# A minibinder against a Rosoideae B3 domain-containing protein

The binder covers a patch of the B3 domain-containing protein At2g33720-like, from Rosoideae, where a leucine in a loop and a tryptophan on a strand offer hydrophobic surface. Around them lies a polar rim of loop backbone, charged side chains and a short helical turn bearing serines.

Target sequence: MAETLLFPSLFASTREEQHLPCALNQAEHRGLDLGLSLGSIAYDPWIIKKKLTVSDLGELSRLLVPKSLTQKHVLRFMNKSLNERVHSSNGELVTVYDCDMKSKHELVFKYWPSSKSYVLQANWKKEFVNVRKLKEGDQIGLYWDARRSIFVFSLLKRAD

Starting minibinder, 63 residues: MSKRELYDMLLQMIAKKFGKEVGLKAVNRVDELGLSDFDEMSEEELQKVLNVLDEVAKEAENQ

The structures and binding effects described here are all computed, so they are plausible estimates and not measurements.

At the start, binder helix 1 lays Leu11 and Ala15 against target Leu60. Helix 2 runs across target Leu60, Trp112 and Ser114, and the loop after it forms salt bridges to target Lys116. Each step mutates the baseline, meaning the best design so far, and is judged against it.

## Step 1: D31E

D31E leaves predicted binding essentially unchanged. On binder helix 2, Asp31 rests against target Pro113 and Ser114 and hydrogen-bonds to both the backbone and the side chain of that serine. Glutamate makes the same contacts with a carboxylate set one methylene farther out. The baseline keeps aspartate.

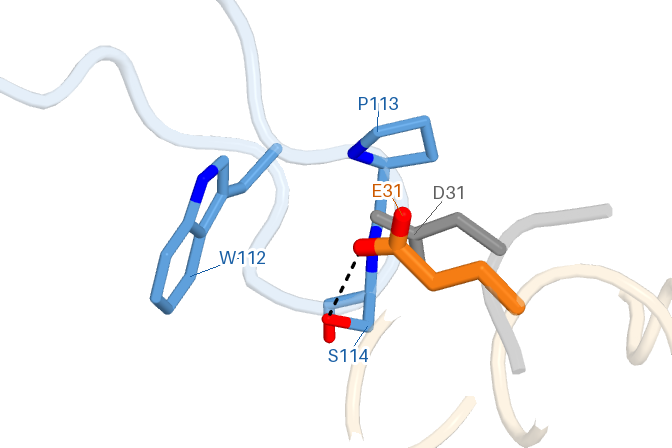
D31E near target Trp112, Pro113 and Ser114, with the old side chain in gray, the new one in orange and target residues in blue. These views use one predicted model apiece and draw its polar contacts as dashes; only those that persist from model to model count as bonds in the text.

## Step 2: G23I

With G23I, predicted binding is reduced. Gly23 on binder helix 2 only grazes target Leu60, and the isoleucine variant cannot be placed reliably on the target. Glycine may let the helix approach more closely than a branched side chain would allow.

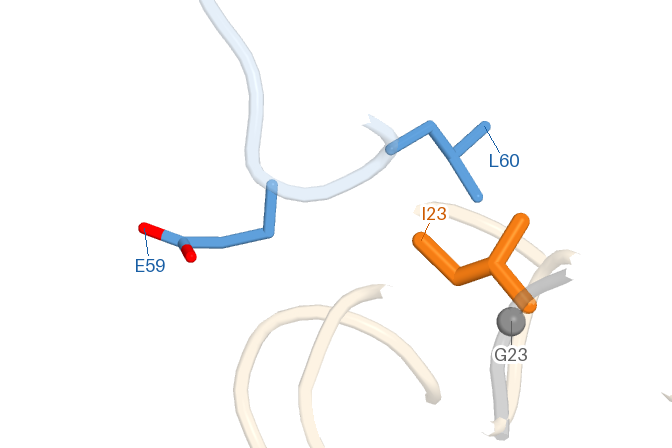
G23I overlaid on the baseline pose, beside target Glu59 and Leu60.

## Step 3: R4E/A15K/G23I

The combination R4E/A15K/G23I reduces predicted binding. In the baseline, binder Arg4 hydrogen-bonds to the backbone of target Ser114, while Ala15 sits against target Glu59 and Leu60. The mutations remove that donor and enlarge two small residues, and no dependable pose emerges. G23I is unfavorable alone, so the other two cannot be judged.

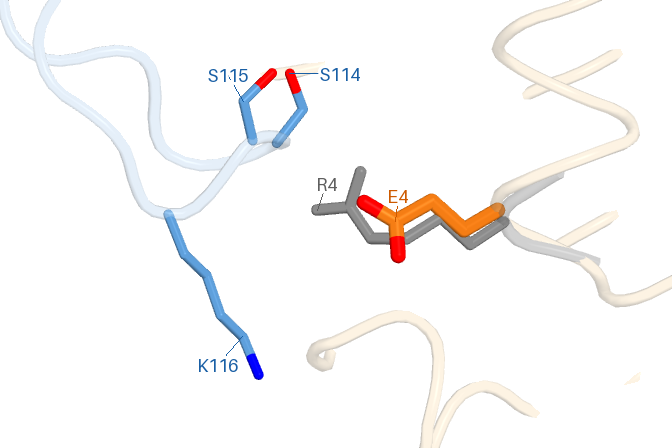
R4E overlaid on the baseline pose, with target Ser114, Ser115 and Lys116.

## Step 4: V27P

Predicted binding is reduced by V27P. Binder Val27 lies against target Trp112 from the middle of helix 2. The variant's contacts are uncertain, but proline lacks the amide hydrogen a helix relies on and probably distorts this stretch.

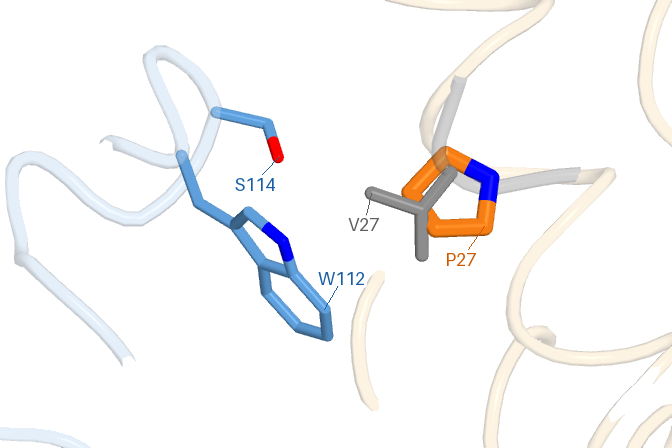
V27P superimposed on the baseline pose, near target Trp112 and Ser114.

## Step 5: F38M

F38M makes no appreciable difference to predicted binding. Phe38, in the binder loop, leans on target Ser114. Methionine is also hydrophobic and might serve similarly, though the modelled pose is too uncertain to show it. Phenylalanine stays.

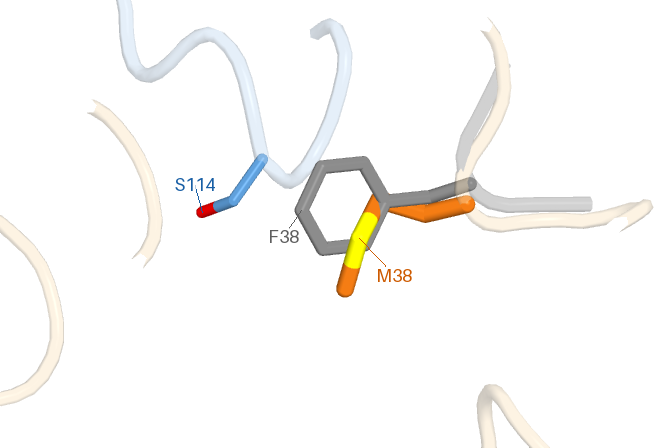
F38M beside target Ser114.

## Step 6: A15R

A15R reduces predicted binding. The methyl group of binder Ala15 tucks against target Glu59 and Leu60. Arginine might seem a natural partner for that glutamate, but the variant has no trustworthy pose. A likely reading is that this spot on helix 1 lacks room for a long, charged side chain.

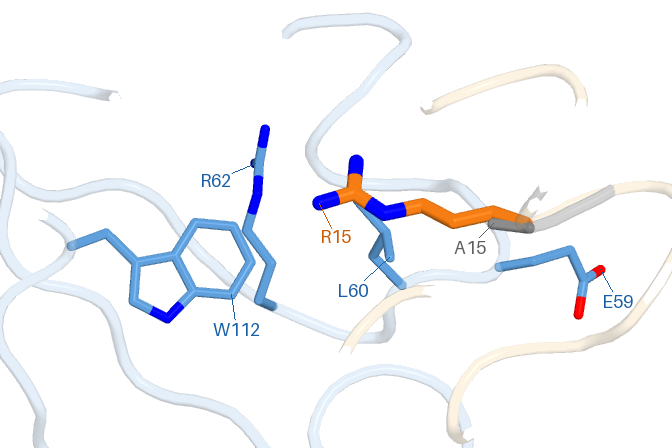
A15R overlaid on the baseline pose, among target Glu59, Leu60, Arg62 and Trp112.

## Step 7: L24I

After L24I, predicted binding is about the same. Leu24 on binder helix 2 spans target Leu60 and Trp112, whereas isoleucine touches only the tryptophan. Elsewhere, binder Tyr7 and Lys20 gain hydrogen bonds to target Ser114 and Asn123 respectively, and binder Gln12 meets target Leu60. The gains may offset the loss, and the mutation is not kept.

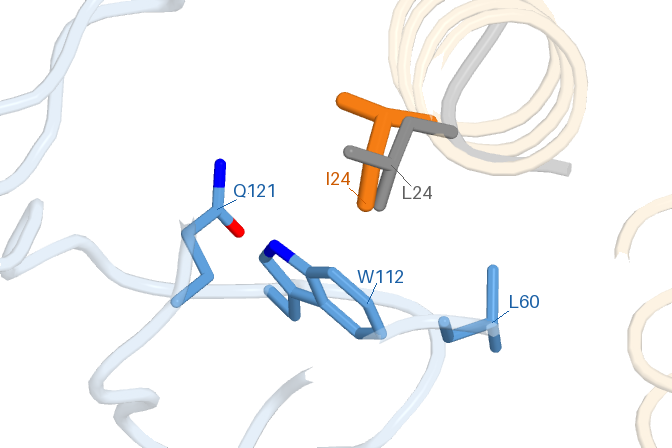
L24I with target Leu60, Trp112 and Gln121.

## Step 8: R4Y/Y7K/D39Q

Predicted binding is reduced with R4Y/Y7K/D39Q. Binder Arg4 supplies a hydrogen bond to the backbone of target Ser114, Tyr7 brushes the same serine, and Asp39 pairs with target Lys116. Glutamine cannot keep that salt bridge, but with three mutations and no reliable pose, the cause remains open.

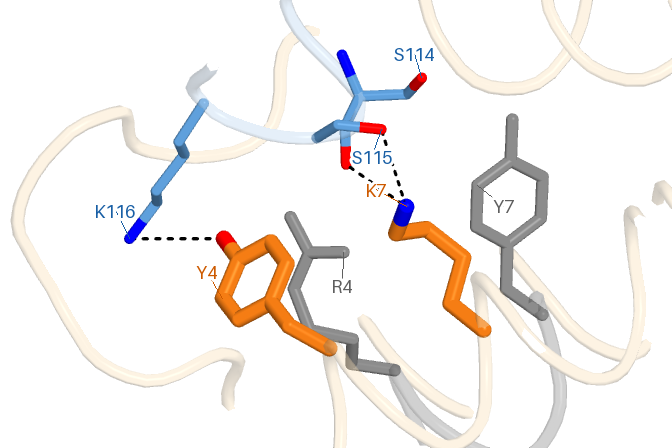
R4Y and Y7K near target Ser114, Ser115 and Lys116.

## Step 9: F38W

F38W leaves predicted binding roughly where it was. Whether the larger ring keeps the contact that binder Phe38 makes with target Ser114 is unclear, because the placement is doubtful. Taken with F38M, this suggests some tolerance for different large hydrophobic residues. The baseline stands.

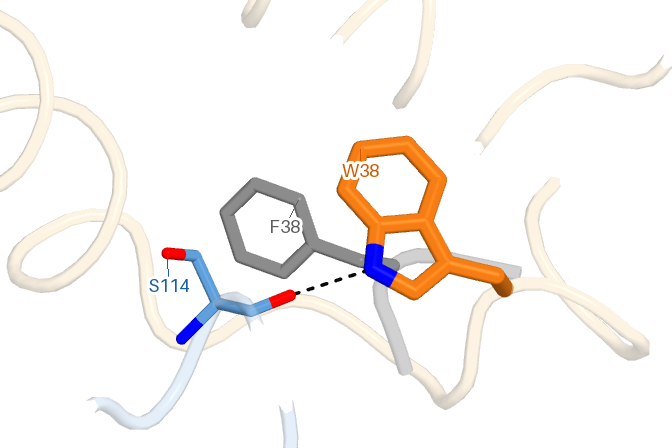
F38W next to target Ser114.

## Step 10: D31L

With D31L, predicted binding is reduced. Leucine resembles binder Asp31 in shape but cannot accept its hydrogen bonds from target Ser114. Their loss is the probable cause, although the variant gives no firm pose to check.

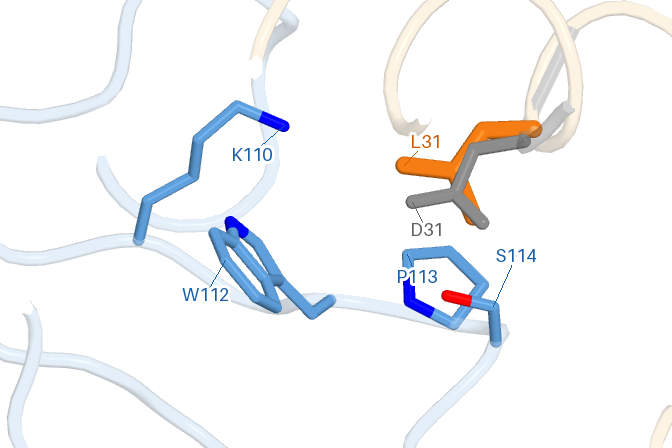
D31L overlaid on the baseline pose, with target Lys110, Trp112, Pro113 and Ser114.

## Step 11: D31R

D31R also reduces predicted binding. A long, positive hydrogen-bond donor replaces the binder's acceptor facing target Ser114, and the complex is poorly defined. Since glutamate is tolerated and leucine is not, the site appears to prefer a carboxylate.

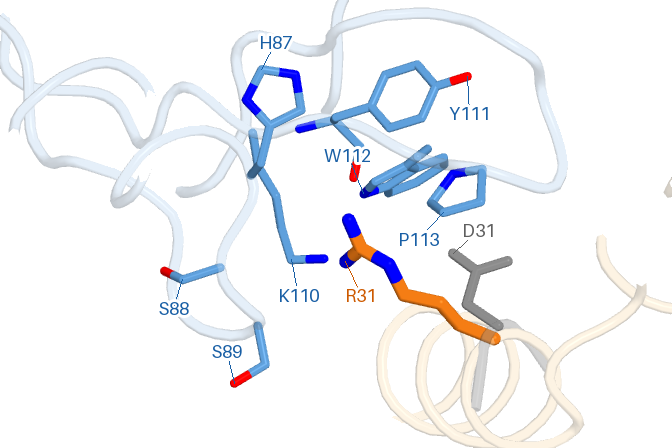
D31R superimposed on the baseline pose, near target Ser89, Lys110, Trp112 and Pro113.

## Step 12: N28Q

Predicted binding is effectively unchanged by N28Q. Asn28 on binder helix 2 just reaches target Lys110. Glutamine preserves the amide, which may explain the indifference, but its own contacts cannot be read with confidence. Asparagine is retained.

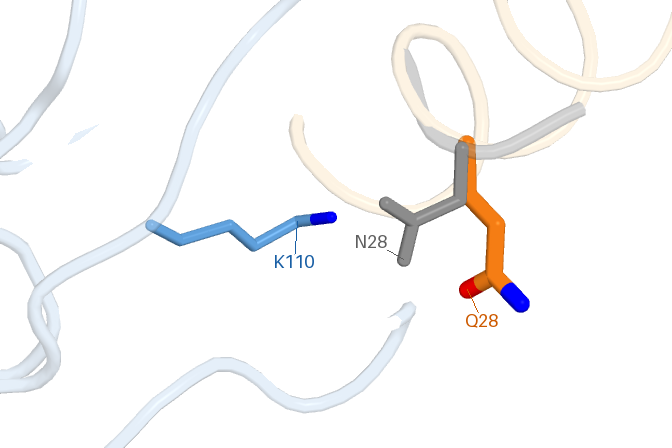
N28Q beside target Lys110.

## Step 13: L11Y/Q12S/G23N

Together, L11Y/Q12S/G23N reduce predicted binding. All three binder positions face target Leu60: Leu11 presses against it, Gly23 skims it, and Gln12 lightly touches it along with target Ser55 and Arg62. No convincing pose results. Crowding at position 23 would agree with G23I, but none of these mutations is isolated.

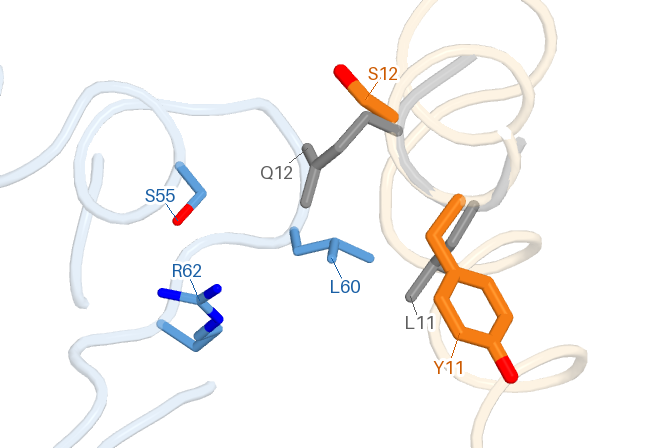
Q12S and L11Y overlaid on the baseline pose, with target Ser55, Leu60 and Arg62.

## Step 14: K20T

K20T improves predicted binding. Lys20 on binder helix 2 lies along target Leu60 and Ser61 and hydrogen-bonds to the backbone of Ala122. Threonine instead bonds to the backbone of target Glu59 and nestles against Glu59 and Leu60. Farther along the helix, binder Leu24 gains contact with target Gln121, and binder Asn28 forms a hydrogen bond to target Lys110. The shorter side chain may let the helix seat better against the target strands. This design becomes the baseline.

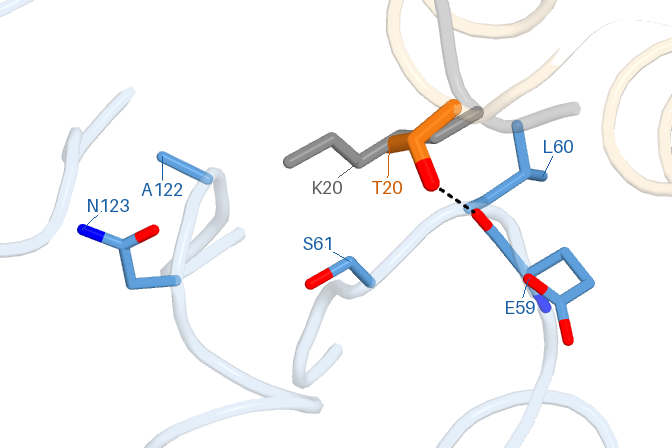
K20T among target Glu59, Leu60, Ser61, Ala122 and Asn123.

## Step 15: K3A/K17E/D31E

Predicted binding is greatly improved by K3A/K17E/D31E. Binder Glu31 keeps the hydrogen bonds to target Ser114 and lies against Trp112, Pro113 and Ser114, whereas aspartate in this baseline packs only against Pro113. Binder Thr20 picks up target Ser61, and binder Tyr7 loses its packing against Ser114.

Positions 3 and 17 on binder helix 1 make no lasting target contact before or after, though replacing two lysines could matter through overall charge or helix stability. D31E alone was neutral in the starting design, so the gain cannot simply be credited to it. All three mutations are carried forward.

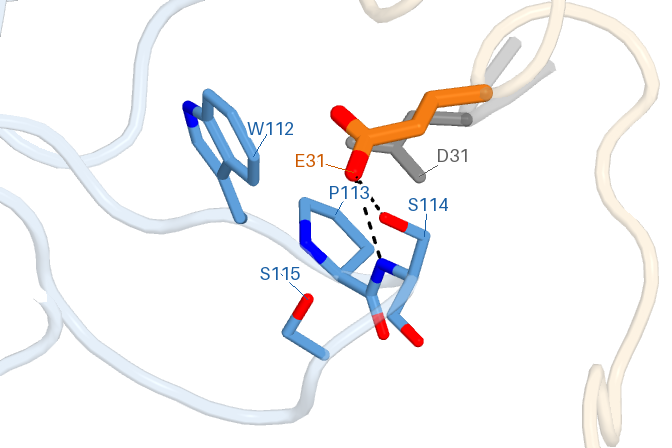
D31E with target Trp112, Pro113, Ser114 and Ser115.

## Step 16: E31S

E31S sharply reduces predicted binding. Serine keeps only the contact with target Pro113, giving up Trp112 and the hydrogen bonds to Ser114. Binder Thr20 and Leu24 also lose target Ser61 and Gln121 respectively. Polarity alone seems insufficient: the position apparently needs the reach and accepting ability of a carboxylate.

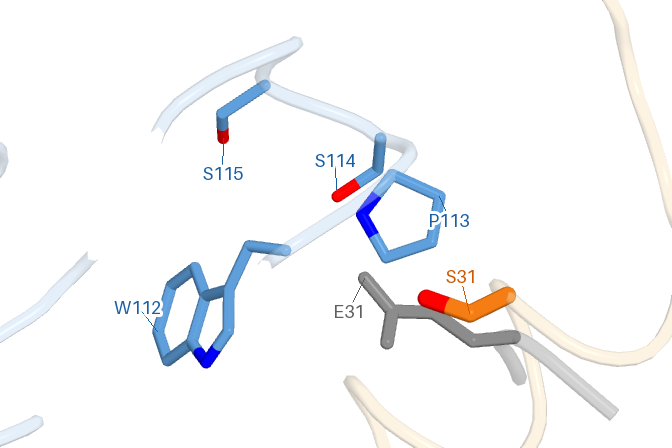
E31S near target Trp112, Pro113, Ser114 and Ser115.

## Step 17: V27I

With V27I, predicted binding is strongly reduced. Isoleucine keeps valine's contact with target Trp112 and also reaches Leu60. However, binder Leu11 loses target Leu60, Thr20 loses target Ser61, and Leu24 loses target Gln121. The extra carbon may act as a wedge, gaining a local contact at the expense of the surrounding fit.

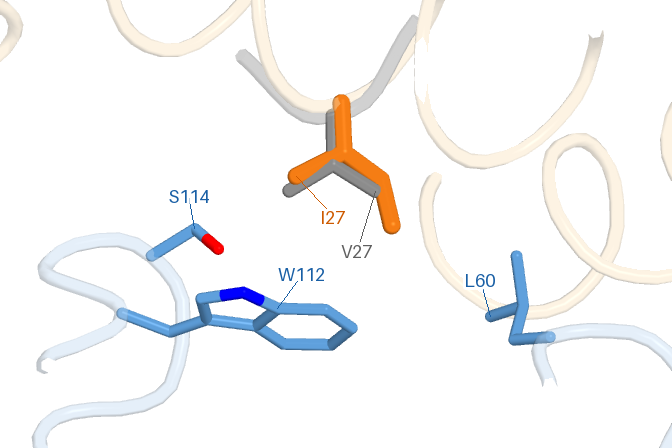
V27I with target Leu60, Trp112 and Ser114.

## Step 18: Q12D/E31L/F38Y

Q12D/E31L/F38Y brings a large reduction in predicted binding. Binder Gln12 lies lightly against target Ser55 and the Gly58 to Leu60 loop, while binder Glu31 and Phe38 engage target Ser114. The variant cannot be positioned with any certainty. Given D31L, losing the carboxylate at position 31 is the leading suspect, though an aspartate near target Glu59 could add repulsion.

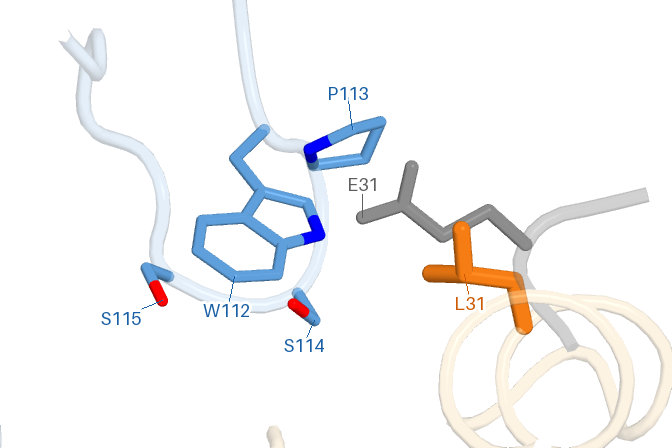
E31L beside target Trp112, Pro113, Ser114 and Ser115.

## Step 19: L24Y

L24Y improves predicted binding by a wide margin. Binder Leu24 touches target Trp112 and Gln121. Tyrosine keeps both, extends the packing to Leu60 and Ala122, and hydrogen-bonds to the backbone of target Leu60, Ser61 and Ala122. A ring tipped with a hydroxyl seems well matched to a hydrophobic site bordered by exposed backbone.

Binder Thr20 gives up its bond to target Glu59 and its packing against Leu60 and Ser61. Meanwhile, binder Gln12 meets target Gly58 and gains hydrogen bonds to the backbone of Ser55 and Leu60. The mutation is kept.

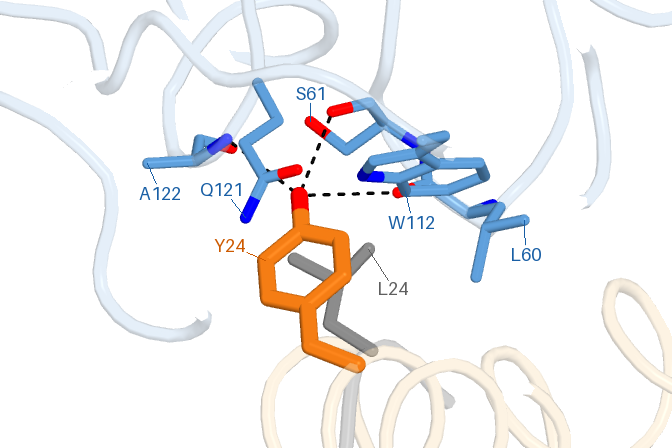
L24Y among target Leu60, Ser61, Trp112, Gln121 and Ala122.

## The resulting design: K3A/K17E/K20T/L24Y/D31E

The best design combines steps 14, 15 and 19. Its predicted binding is greatly improved over the start, and its interface is modelled with confidence.

Final sequence: MSARELYDMLLQMIAKEFGTEVGYKAVNRVEELGLSDFDEMSEEELQKVLNVLDEVAKEAENQ

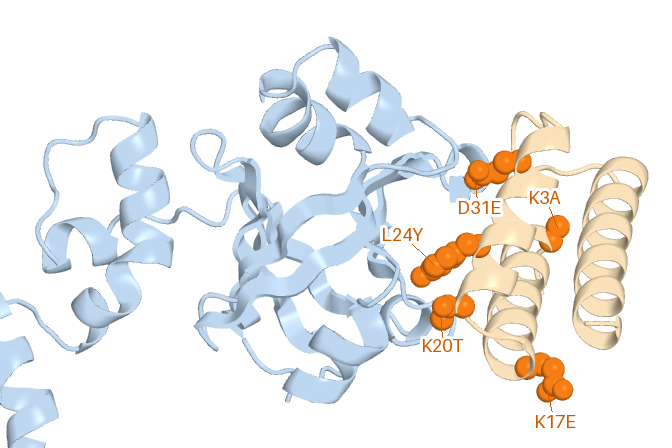
The whole final complex, with the target in pale blue, the binder in pale orange and the side chains that differ from the start as orange spheres.

## What this target wants from a binder

The predictions favor an interface centered on binder helix 2. Tyrosine at position 24 covers target Leu60 and Trp112 while bonding to the nearby backbone. Valine at 27 fits against Trp112, and a carboxylate at 31, glutamate in the best design, engages target Ser114. Binder Asn28 adds a hydrogen bond to target Lys110. Threonine is preferred to lysine at 20, although its direct contacts fade once Tyr24 is present.

On helix 1, the modelled interface uses hydrophobic Leu11 and small Ala15 against target Leu60, Lys16 against target Glu59, and Arg4 and Gln12 for hydrogen bonds to target backbone. The binder loop looks less demanding: position 38 appears to accept other large hydrophobic residues, and the starting salt bridges to target Lys116 are absent from the final interface.

The predictions disfavor arginine at binder position 15, isoleucine at 23, proline or isoleucine at 27, and leucine, arginine or serine at 31. Overall, they favor compact side chains where the helices lie close to the target, and polar groups that reach its backbone around the hydrophobic patch.